# Side-chain swaps in a nanobody against a PrtN family protein

The target was a pyocin activator PrtN family protein from Pseudomonadota, possibly a single domain of it. Its site comprised the end of a helix near the N-terminus, the following loop, and the C-terminal helix and tail.

Target sequence: MSISLREAFLDAILDGTLGKGLLVTRQEVIALFPGFSENYKKVFLSNSEMSTATHSPTYKKFTQRVSDGIYRVHPQVLVERLSEREQQLAG

Starting nanobody (VHH): QLQLVESGGGLVQAGGSLRLSCTASGSVAVMGWFRQGPGKEREFVASIAVNVDITYYVDSVKGRFTISRDNAKNTLYLQMNSLKSEDTAVYYCAARRIGVPSYQYHWGKGTRVTVSS

Co-folded model of the target and the binder:
């Protein structure tokens, strides 16, 4: 079963191989995930961007642009991904 | 080889508090605590993703236990308050290394916590 770019991205943040704290760059996503198309990687962070009217993430919308090519990941999706991984590792 | 050394276990009365410590010998991405009560399977308690300071707790300990970390000492803590007899277990420190994702924890030897009525 292949892992999604979303899962690989969140796992890389949790595993300390991507980003500085909650800040990530488009270039990091392009550089780090060789199993995904270049076009998909280029737009991943912007396509995951939350609307300006909301403060809560969804499954598909969980980044906020802070400047060109730099995004903040909402911590709630990292908590949820950590919980998923810990439940899998415990079982 | 990553080594994890726990301390702080002991005997405490219900309602009491105890603080567990775990020092890792090398770099870690995630650290956490698991526990195994008498006749039970090992269960997750709490974890922290070090680089983002994101924590997760099992529901039964929320509000009573606090996981934290001293990054300079590479040491994980579990502050356990309002202890109940159900918290009696051997508590294991666990960690995953930085790098390519690994779904396998490295484990400490464990420290025993006994909560008496």
């Amino acid at each position: 079963m292949s892992i999604s770019l979303r899962e690989a991205f969140l796992d890389a943040i949790l595993d300390g191989t991507l980003g500085k704290g909650l800040l990530v760059t488009r270039q990091e996503v392009i550089a780090l995930f060789p199993g995904f198309s270049e076009n998909y990687k280029k737009v991943f962070l912007s396509n995951s961007e939350m609307s300006t009217a909301t403060h809560s993430p969804t499954y598909k919308k969980f980044t906020q642009r802070v400047s060109d090519g730099i995004y903040r990941v909402h911590p709630q999706v990292l908590v949820e991904r950590l919980s998923e991984r810990e439940q899998q590792l415990a079982g | 080889q990553l080594q994890l050394v726990e301390s702080g276990g002991g005997l405490v009365q219900a309602g009491g508090s105890l603080r567990l410590s775990c020092t890792a010998s090398g770099s870690v991405a995630v650290m956490g605590w698991f526990r195994q009560g008498p006749g039970k399977e090992r269960e997750f308690v709490a974890s922290i993703a070090v680089n983002v300071d994101i924590t997760y707790y099992v529901d039964s300990v929320k509000g009573r236990f606090t996981i934290s970390r001293d990054n300079a000492k590479n040491t994980l803590y579990l502050q356990m308050n309002s202890l109940k007899s159900e918290d009696t277990a051997v508590y294991y420190c666990a960690a995953r290394r930085i790098g390519v994702p690994s779904y396998q924890y490295h484990w400490g030897k464990g420290t025993r916590v006994t909560v008496s009525s």

Residues were numbered sequentially along each chain, not by an antibody scheme. All structures and binding changes were computational predictions, not measurements.

In the starting model, binder A29, N51 and V52 lay against target D15, G16 and G21/L22, respectively. Along the target's C-terminal helix, binder I54 covered P75, L78 and V79, while binder Y56 reached L82, S83, E86 and Q87. Binder F44, S47, R96 and Y105 also surrounded target E86, and binder F34 touched target A90. Each mutant was made from the parent sequence, meaning the best design at that point.

## V52→N

Modeling suggested that, upon V52→N, the binder lost much of its affinity. Valine had rested on target G21 and L22, and the mutant could not be placed reliably. A polar amide probably suited this nonpolar patch poorly.

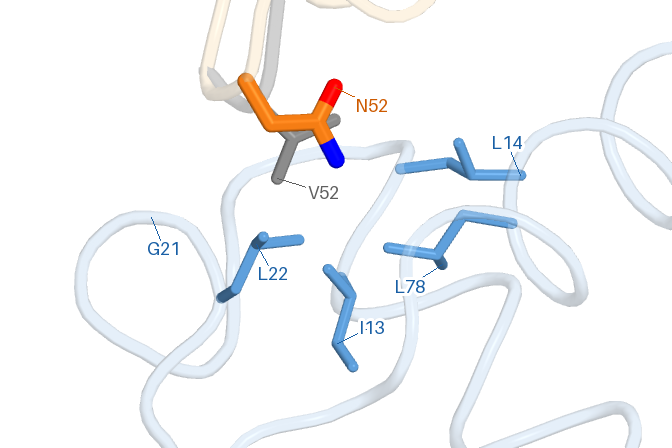
V52→N laid onto the parent's pose, with the old side chain gray, the new one orange, and target residues including G21, L22 and L78 blue. These views use one predicted model apiece and draw its polar contacts as dashes; the text follows the consensus of the predictions, so the two can differ.

## A49→V + V52→A + R96→L

After A49→V + V52→A + R96→L, the interface was predicted to be far less stable, and no dependable pose emerged. Binder A49 had only grazed the target. The other swaps shortened the side chain against target G21 and L22 and removed the charge paired with target E86, either of which could have mattered.

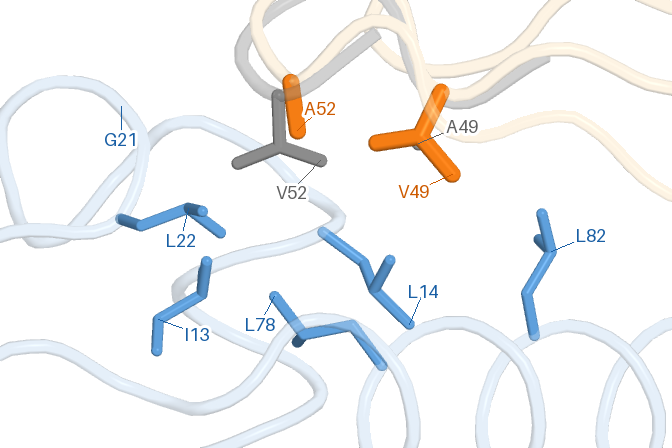
V52→A and A49→V laid onto the parent's pose, with target L14, G21, L22 and L82.

## R97→E + Y103→S + Q104→Y

Introduced into the parent sequence, R97→E + Y103→S + Q104→Y did not appreciably alter predicted binding and was not kept. Binder positions 97 and 104 had no persistent contacts before or after, and Y103 had only brushed the target. These positions appeared tolerant, although binder R96 lost its packing against target L89.

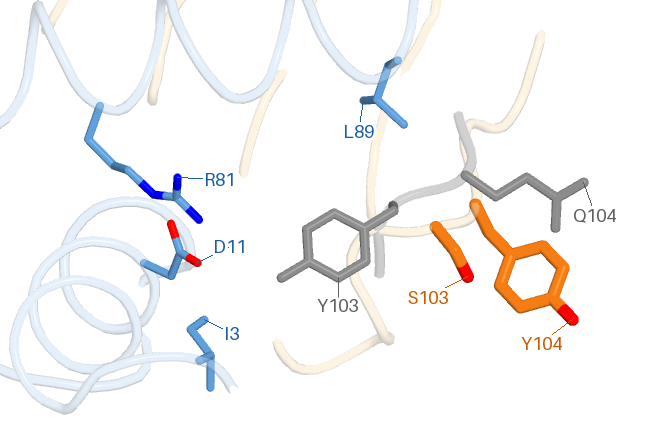
Y103→S and Q104→Y with target I3, D11, R81 and L89.

## V30→H + N51→E + R96→I

Once V30→H + N51→E + R96→I was in the sequence, expected affinity was far lower, and the binding mode was uncertain. Isoleucine could not preserve the salt bridge to target E86. The mutant also put a charge where binder N51 had met target G16 and enlarged binder residue 30, so the cause was not isolated.

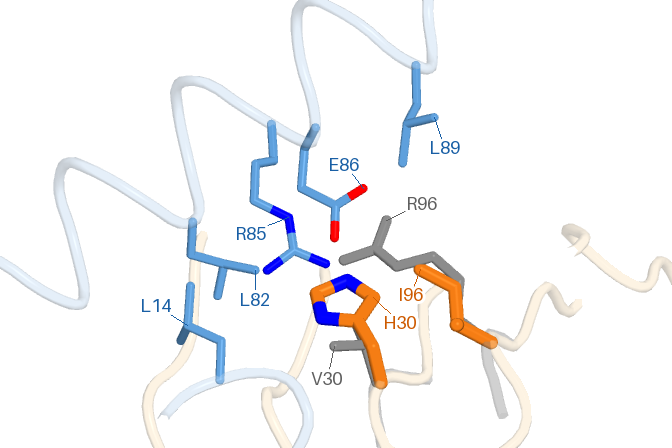
V30→H and R96→I laid onto the parent's pose, with target L14, L82, R85 and E86.

## Y105→R

Next to the parent sequence, the Y105→R mutant was predicted to bind better, and it became the new parent. Tyrosine had hydrogen-bonded to target E86 and packed against it and target L89, whereas arginine formed a salt bridge with E86. Charge pairing apparently outweighed the lost packing, along with the loss of contacts from binder S47 (a hydrogen bond to target E86) and R96 (packing against target L89).

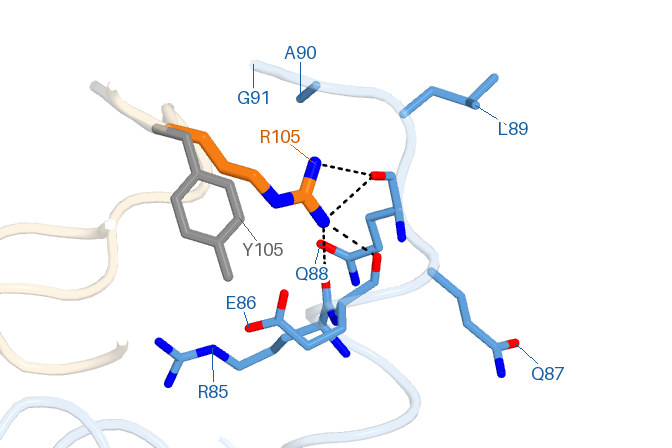
Y105→R beside target residues R85 through G91.

## I98→P + Y103→R + R105→Y

Carrying I98→P + Y103→R + R105→Y, the binder formed a weaker computed interaction than the parent sequence. The reversion traded the salt bridge with target E86 for a hydrogen bond and packing, and binder R103 brought a positive charge near target R81. Both plausibly contributed. Proline, like isoleucine, only skimmed target D15.

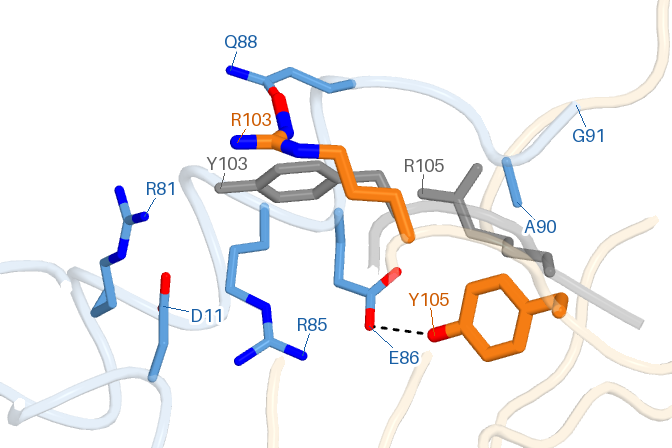
R105→Y and Y103→R with target D11, R81, R85 and E86.

## S47→K + Y103→L + Q104→L

Modeling suggested that, upon S47→K + Y103→L + Q104→L, the binder roughly retained its affinity, and the parent sequence stayed. Binder K47 formed a salt bridge with target E86 and a hydrogen bond to the backbone of target L82. Binder L103 met target L89, while residue 104 remained free. Loss of the hydrogen bond from binder Y56 to target Q87 may have offset these additions.

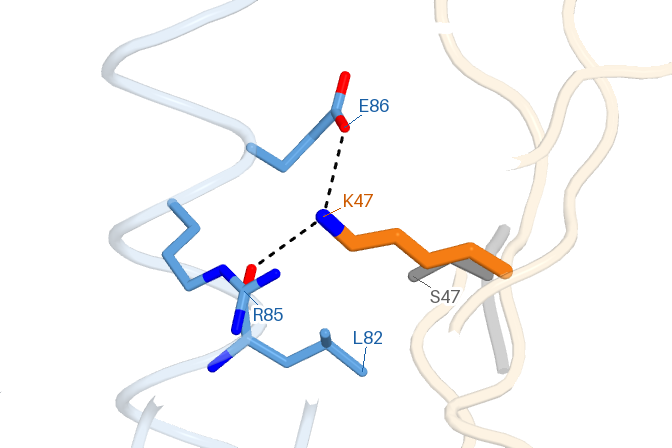
S47→K with target L82, R85 and E86.

## A29→I + S47→R + Y103→F

The modeled interface after A29→I + S47→R + Y103→F was far less stable, with no well-defined pose. Small binder residues had sat against target D15 (A29) and E86 (S47), so crowding was a possible cause. Because lysine had been accommodated at 47, position 29 was the likelier source, although the swaps were not separated.

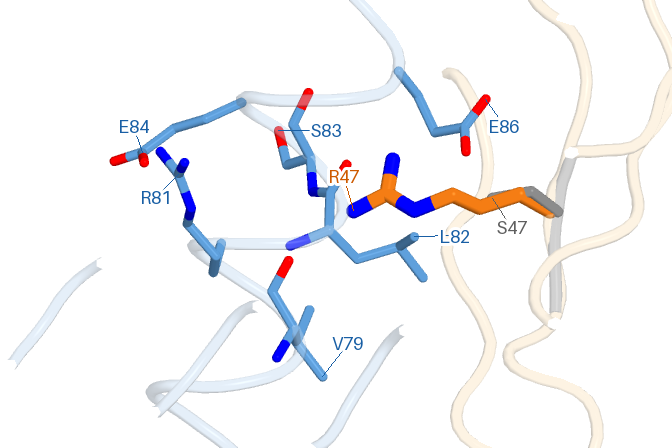
S47→R laid onto the parent's pose, with target L82, S83 and E86.

## T55→I

Swapped into the parent sequence, T55→I boosted predicted binding and was carried forward. Threonine had lightly touched target V79 and L82, and isoleucine only grazed V79, so direct contacts did not explain the gain. Binder S47 regained its hydrogen bond to target E86, suggesting an indirect effect.

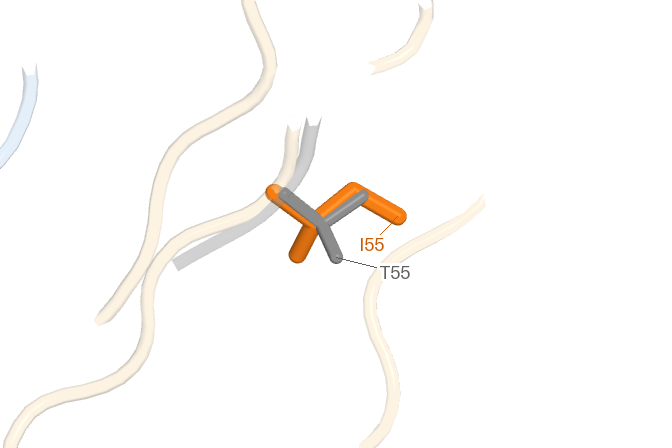
T55→I, with no target residue close enough to be drawn.

## V30→M + Y56→R + R105→F

With V30→M + Y56→R + R105→F in place, computed affinity was far lower, and no reliable complex was obtained. In the parent, binder V30 and Y56 had both leaned on target L82, with Y56 also engaging target S83 and Q87. Binder R105 had paired with target E86 and hydrogen-bonded to the backbone of target R85, Q88 and L89, which a phenylalanine side chain could not do. Any of these disruptions could have been responsible.

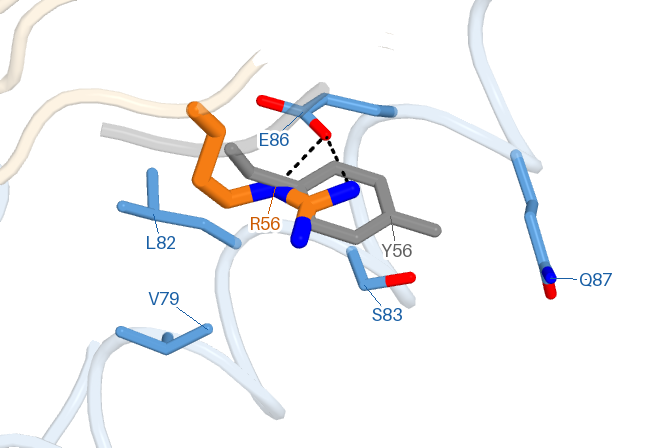
Y56→R with target L82, S83, E86 and Q87.

## S102→N

The S102→N mutant was predicted to bind about as well as the parent sequence and was not adopted. Serine had made only glancing contact with target D15, and asparagine made no lasting contact, consistent with a peripheral position.

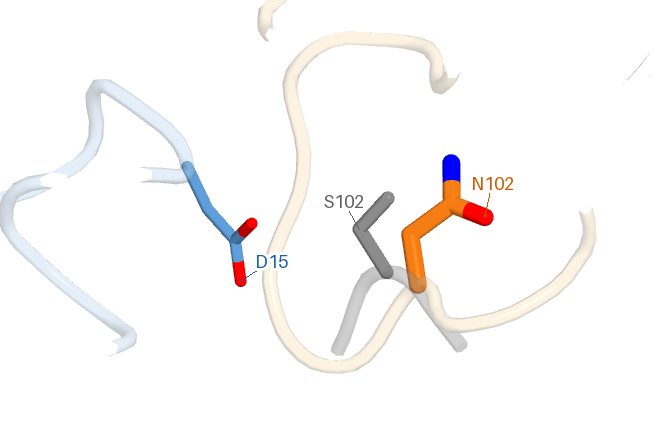
S102→N with target D15.

## V30→Y + V100→N + R105→G

Carrying V30→Y + V100→N + R105→G, the binder formed a far weaker predicted interaction. Binder Y30 packed against target L14, D15 and L82 and added hydrogen bonds, while residue 100 stayed out of steady contact. Glycine, however, gave up the salt bridge to target E86 and the bonds to the neighboring target backbone. That loss plausibly outweighed the additions, although tyrosine may have carried its own cost.

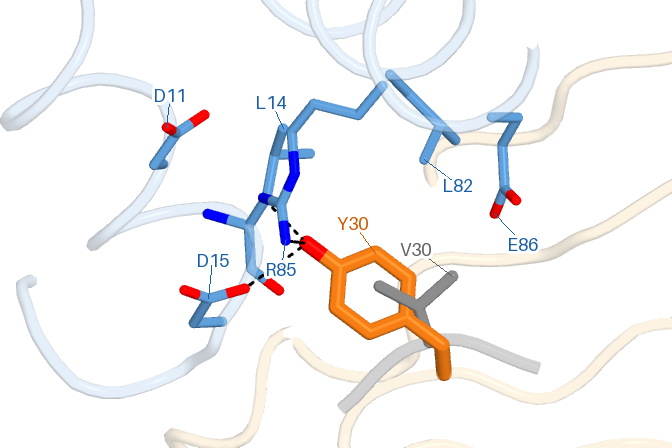
V30→Y with target L14, D15, L82 and R85.

## R105→H

Modeling suggested that R105→H cost the binder affinity. Histidine hydrogen-bonded to target E86 and lay against target L89, but lacked arginine's salt bridge and backbone bonds. As with tyrosine, a mostly neutral hydrogen-bond donor seemed an incomplete substitute for a long, positively charged side chain.

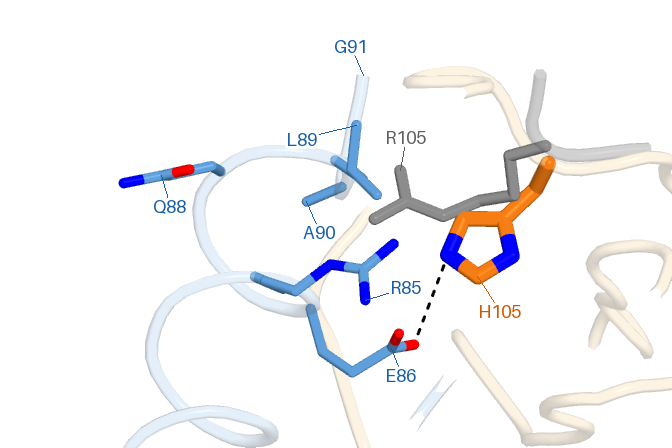
R105→H with target R85, E86, Q88 and L89.

## V30→Y + R96→Q + R105→D

After V30→Y + R96→Q + R105→D, the interface was expected to be far less stable, and the binder could not be positioned with confidence. Both arginines that had paired with target E86 were gone, and aspartate would probably have repelled it. The contribution of the bulkier residue 30 remained unresolved.

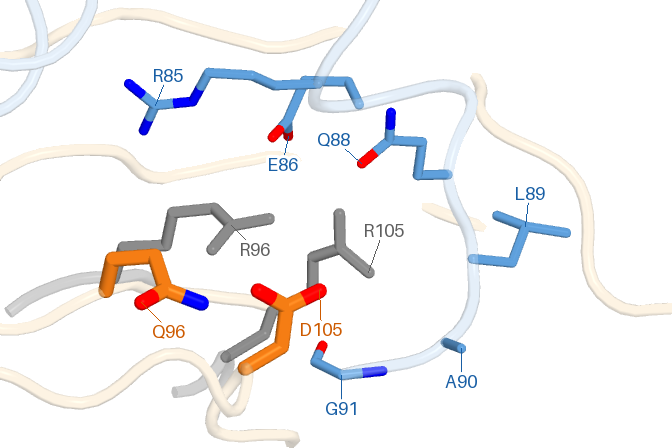
R105→D and R96→Q laid onto the parent's pose, with target R85, E86 and L89.

## I54→V + I98→L + S102→N

Introduced together, I54→V + I98→L + S102→N improved predicted binding, and this mutant became the parent sequence. Valine kept isoleucine's contacts with target P75, L78 and V79, while binder L98 and N102 stayed marginal near target D15. Binder V52 gained packing against target L78, and target L82 now met binder S47 instead of Y56. The smaller valine may have let the surfaces settle differently, but only S102→N had been tested alone, with little effect.

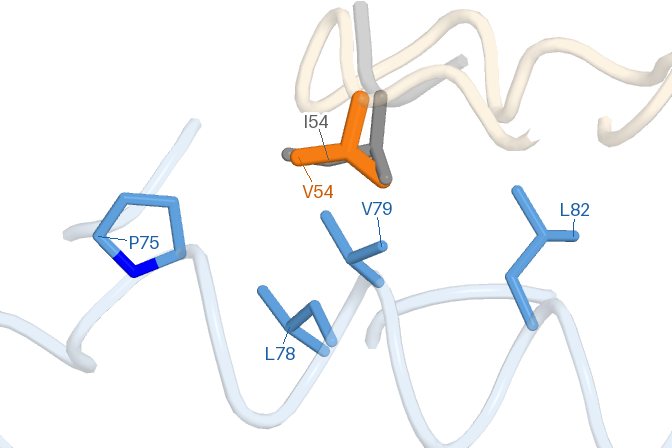
I54→V with target P75, L78, V79 and L82.

## A29→L

Once A29→L was in the sequence, predicted affinity was far lower. Leucine still lay against target D15, but binder V54 left target P75, and binder S47 lost its packing against target L82 and its hydrogen bond to target E86. The added bulk probably disturbed the wider fit, and new contacts from binder N51, Y56 and Y103 did not compensate.

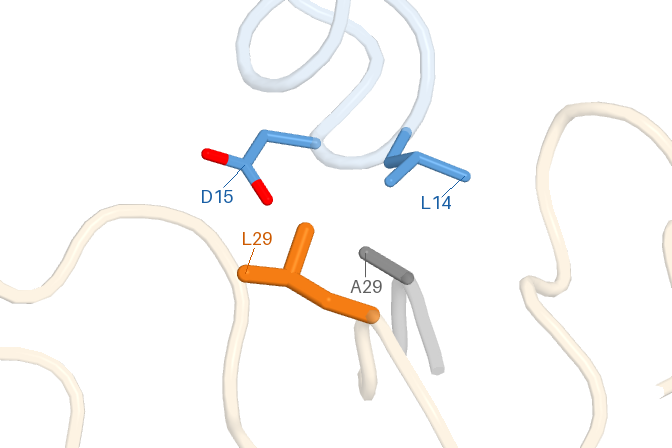
A29→L with target L14 and D15.

## S47→D + G99→H + V100→K

Next to the parent sequence, the S47→D + G99→H + V100→K mutant bound far worse in the model. Aspartate replaced a hydrogen bond to target E86 with a nearby like charge, making repulsion a plausible cause. Binder Y56 also exchanged target Q87 for S83 as its hydrogen-bond partner, and binder R105 lost bonds to the target backbone. Binder H99 kept the main-chain bond to target D15 and added contact with target G16, while K100 remained peripheral.

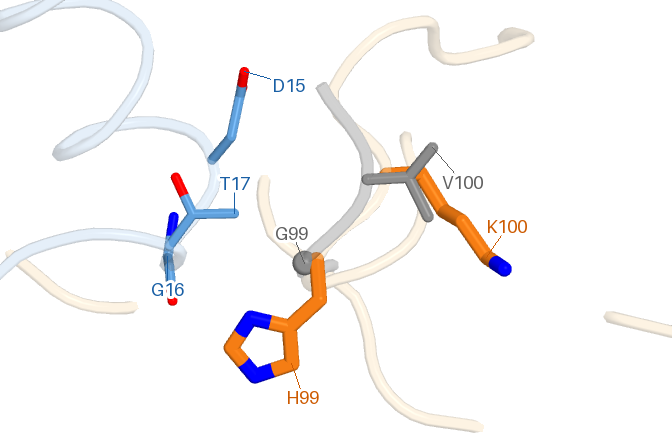
G99→H and V100→K with target D15, G16 and T17.

## A29→L + N51→I + V52→A

Carrying A29→L + N51→I + V52→A, the binder formed a far weaker computed interaction, and its pose shifted. Binder residue 52 moved from target G21, L22 and L78 to Q76 and E80, residue 29 left target D15, and I51 found no steady partner. A29→L had been damaging alone, and trimming V52 may have further loosened the hold on the target loop.

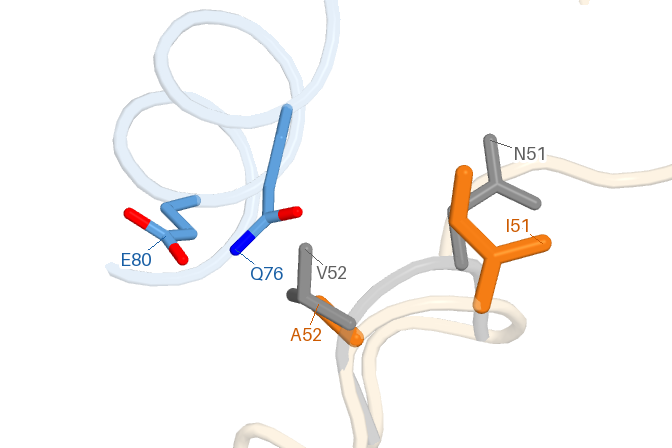
V52→A and N51→I with target Q76 and E80, the parent laid onto the mutant's pose.

## Y105→R + T55→I + I54→V + I98→L + S102→N

The best design combined these swaps and was predicted to bind far better than the start, with a confidently modeled interface.

Final sequence: QLQLVESGGGLVQAGGSLRLSCTASGSVAVMGWFRQGPGKEREFVASIAVNVDVIYYVDSVKGRFTISRDNAKNTLYLQMNSLKSEDTAVYYCAARRLGVPNYQRHWGKGTRVTVSS

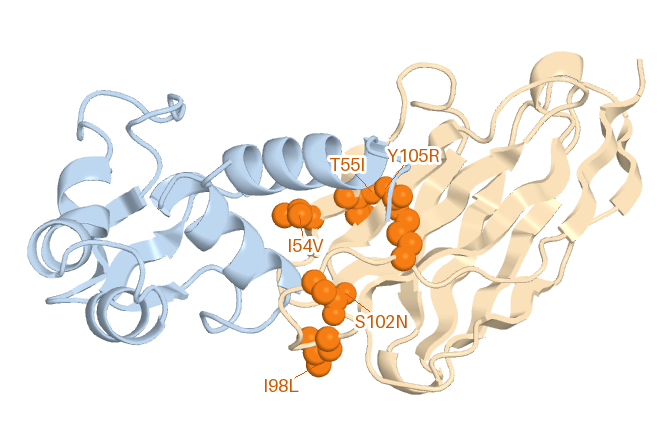
The whole final complex, with the target pale blue, the binder pale orange, and side chains differing from the start as orange spheres.

The predictions favored positive charge and hydrogen-bond donors around target E86. In the final model, binder R96 supplied the salt bridge and S47 a hydrogen bond, with F44 packed alongside. Binder R105 lay against target E86 and bonded to the backbone of target R85, E86 and L89. Arginine outperformed tyrosine and histidine at 105, whereas support for R96 came only from combined swaps.

Elsewhere, they favored compact nonpolar binder residues: A29 against target D15, V30 against L82, V52 against G21, L22 and L78, and V54 against P75, L78 and V79. Binder Y56 hydrogen-bonded to target Q87 and the backbone of binder G99 to target D15, while isoleucine was preferred to threonine at 55 despite little contact. Binder positions 97 and 102–104 appeared comparatively tolerant. The predictions argued against bulk at 29, a polar residue at 52 and, less directly, acidic residues at 47 or 105 facing target E86.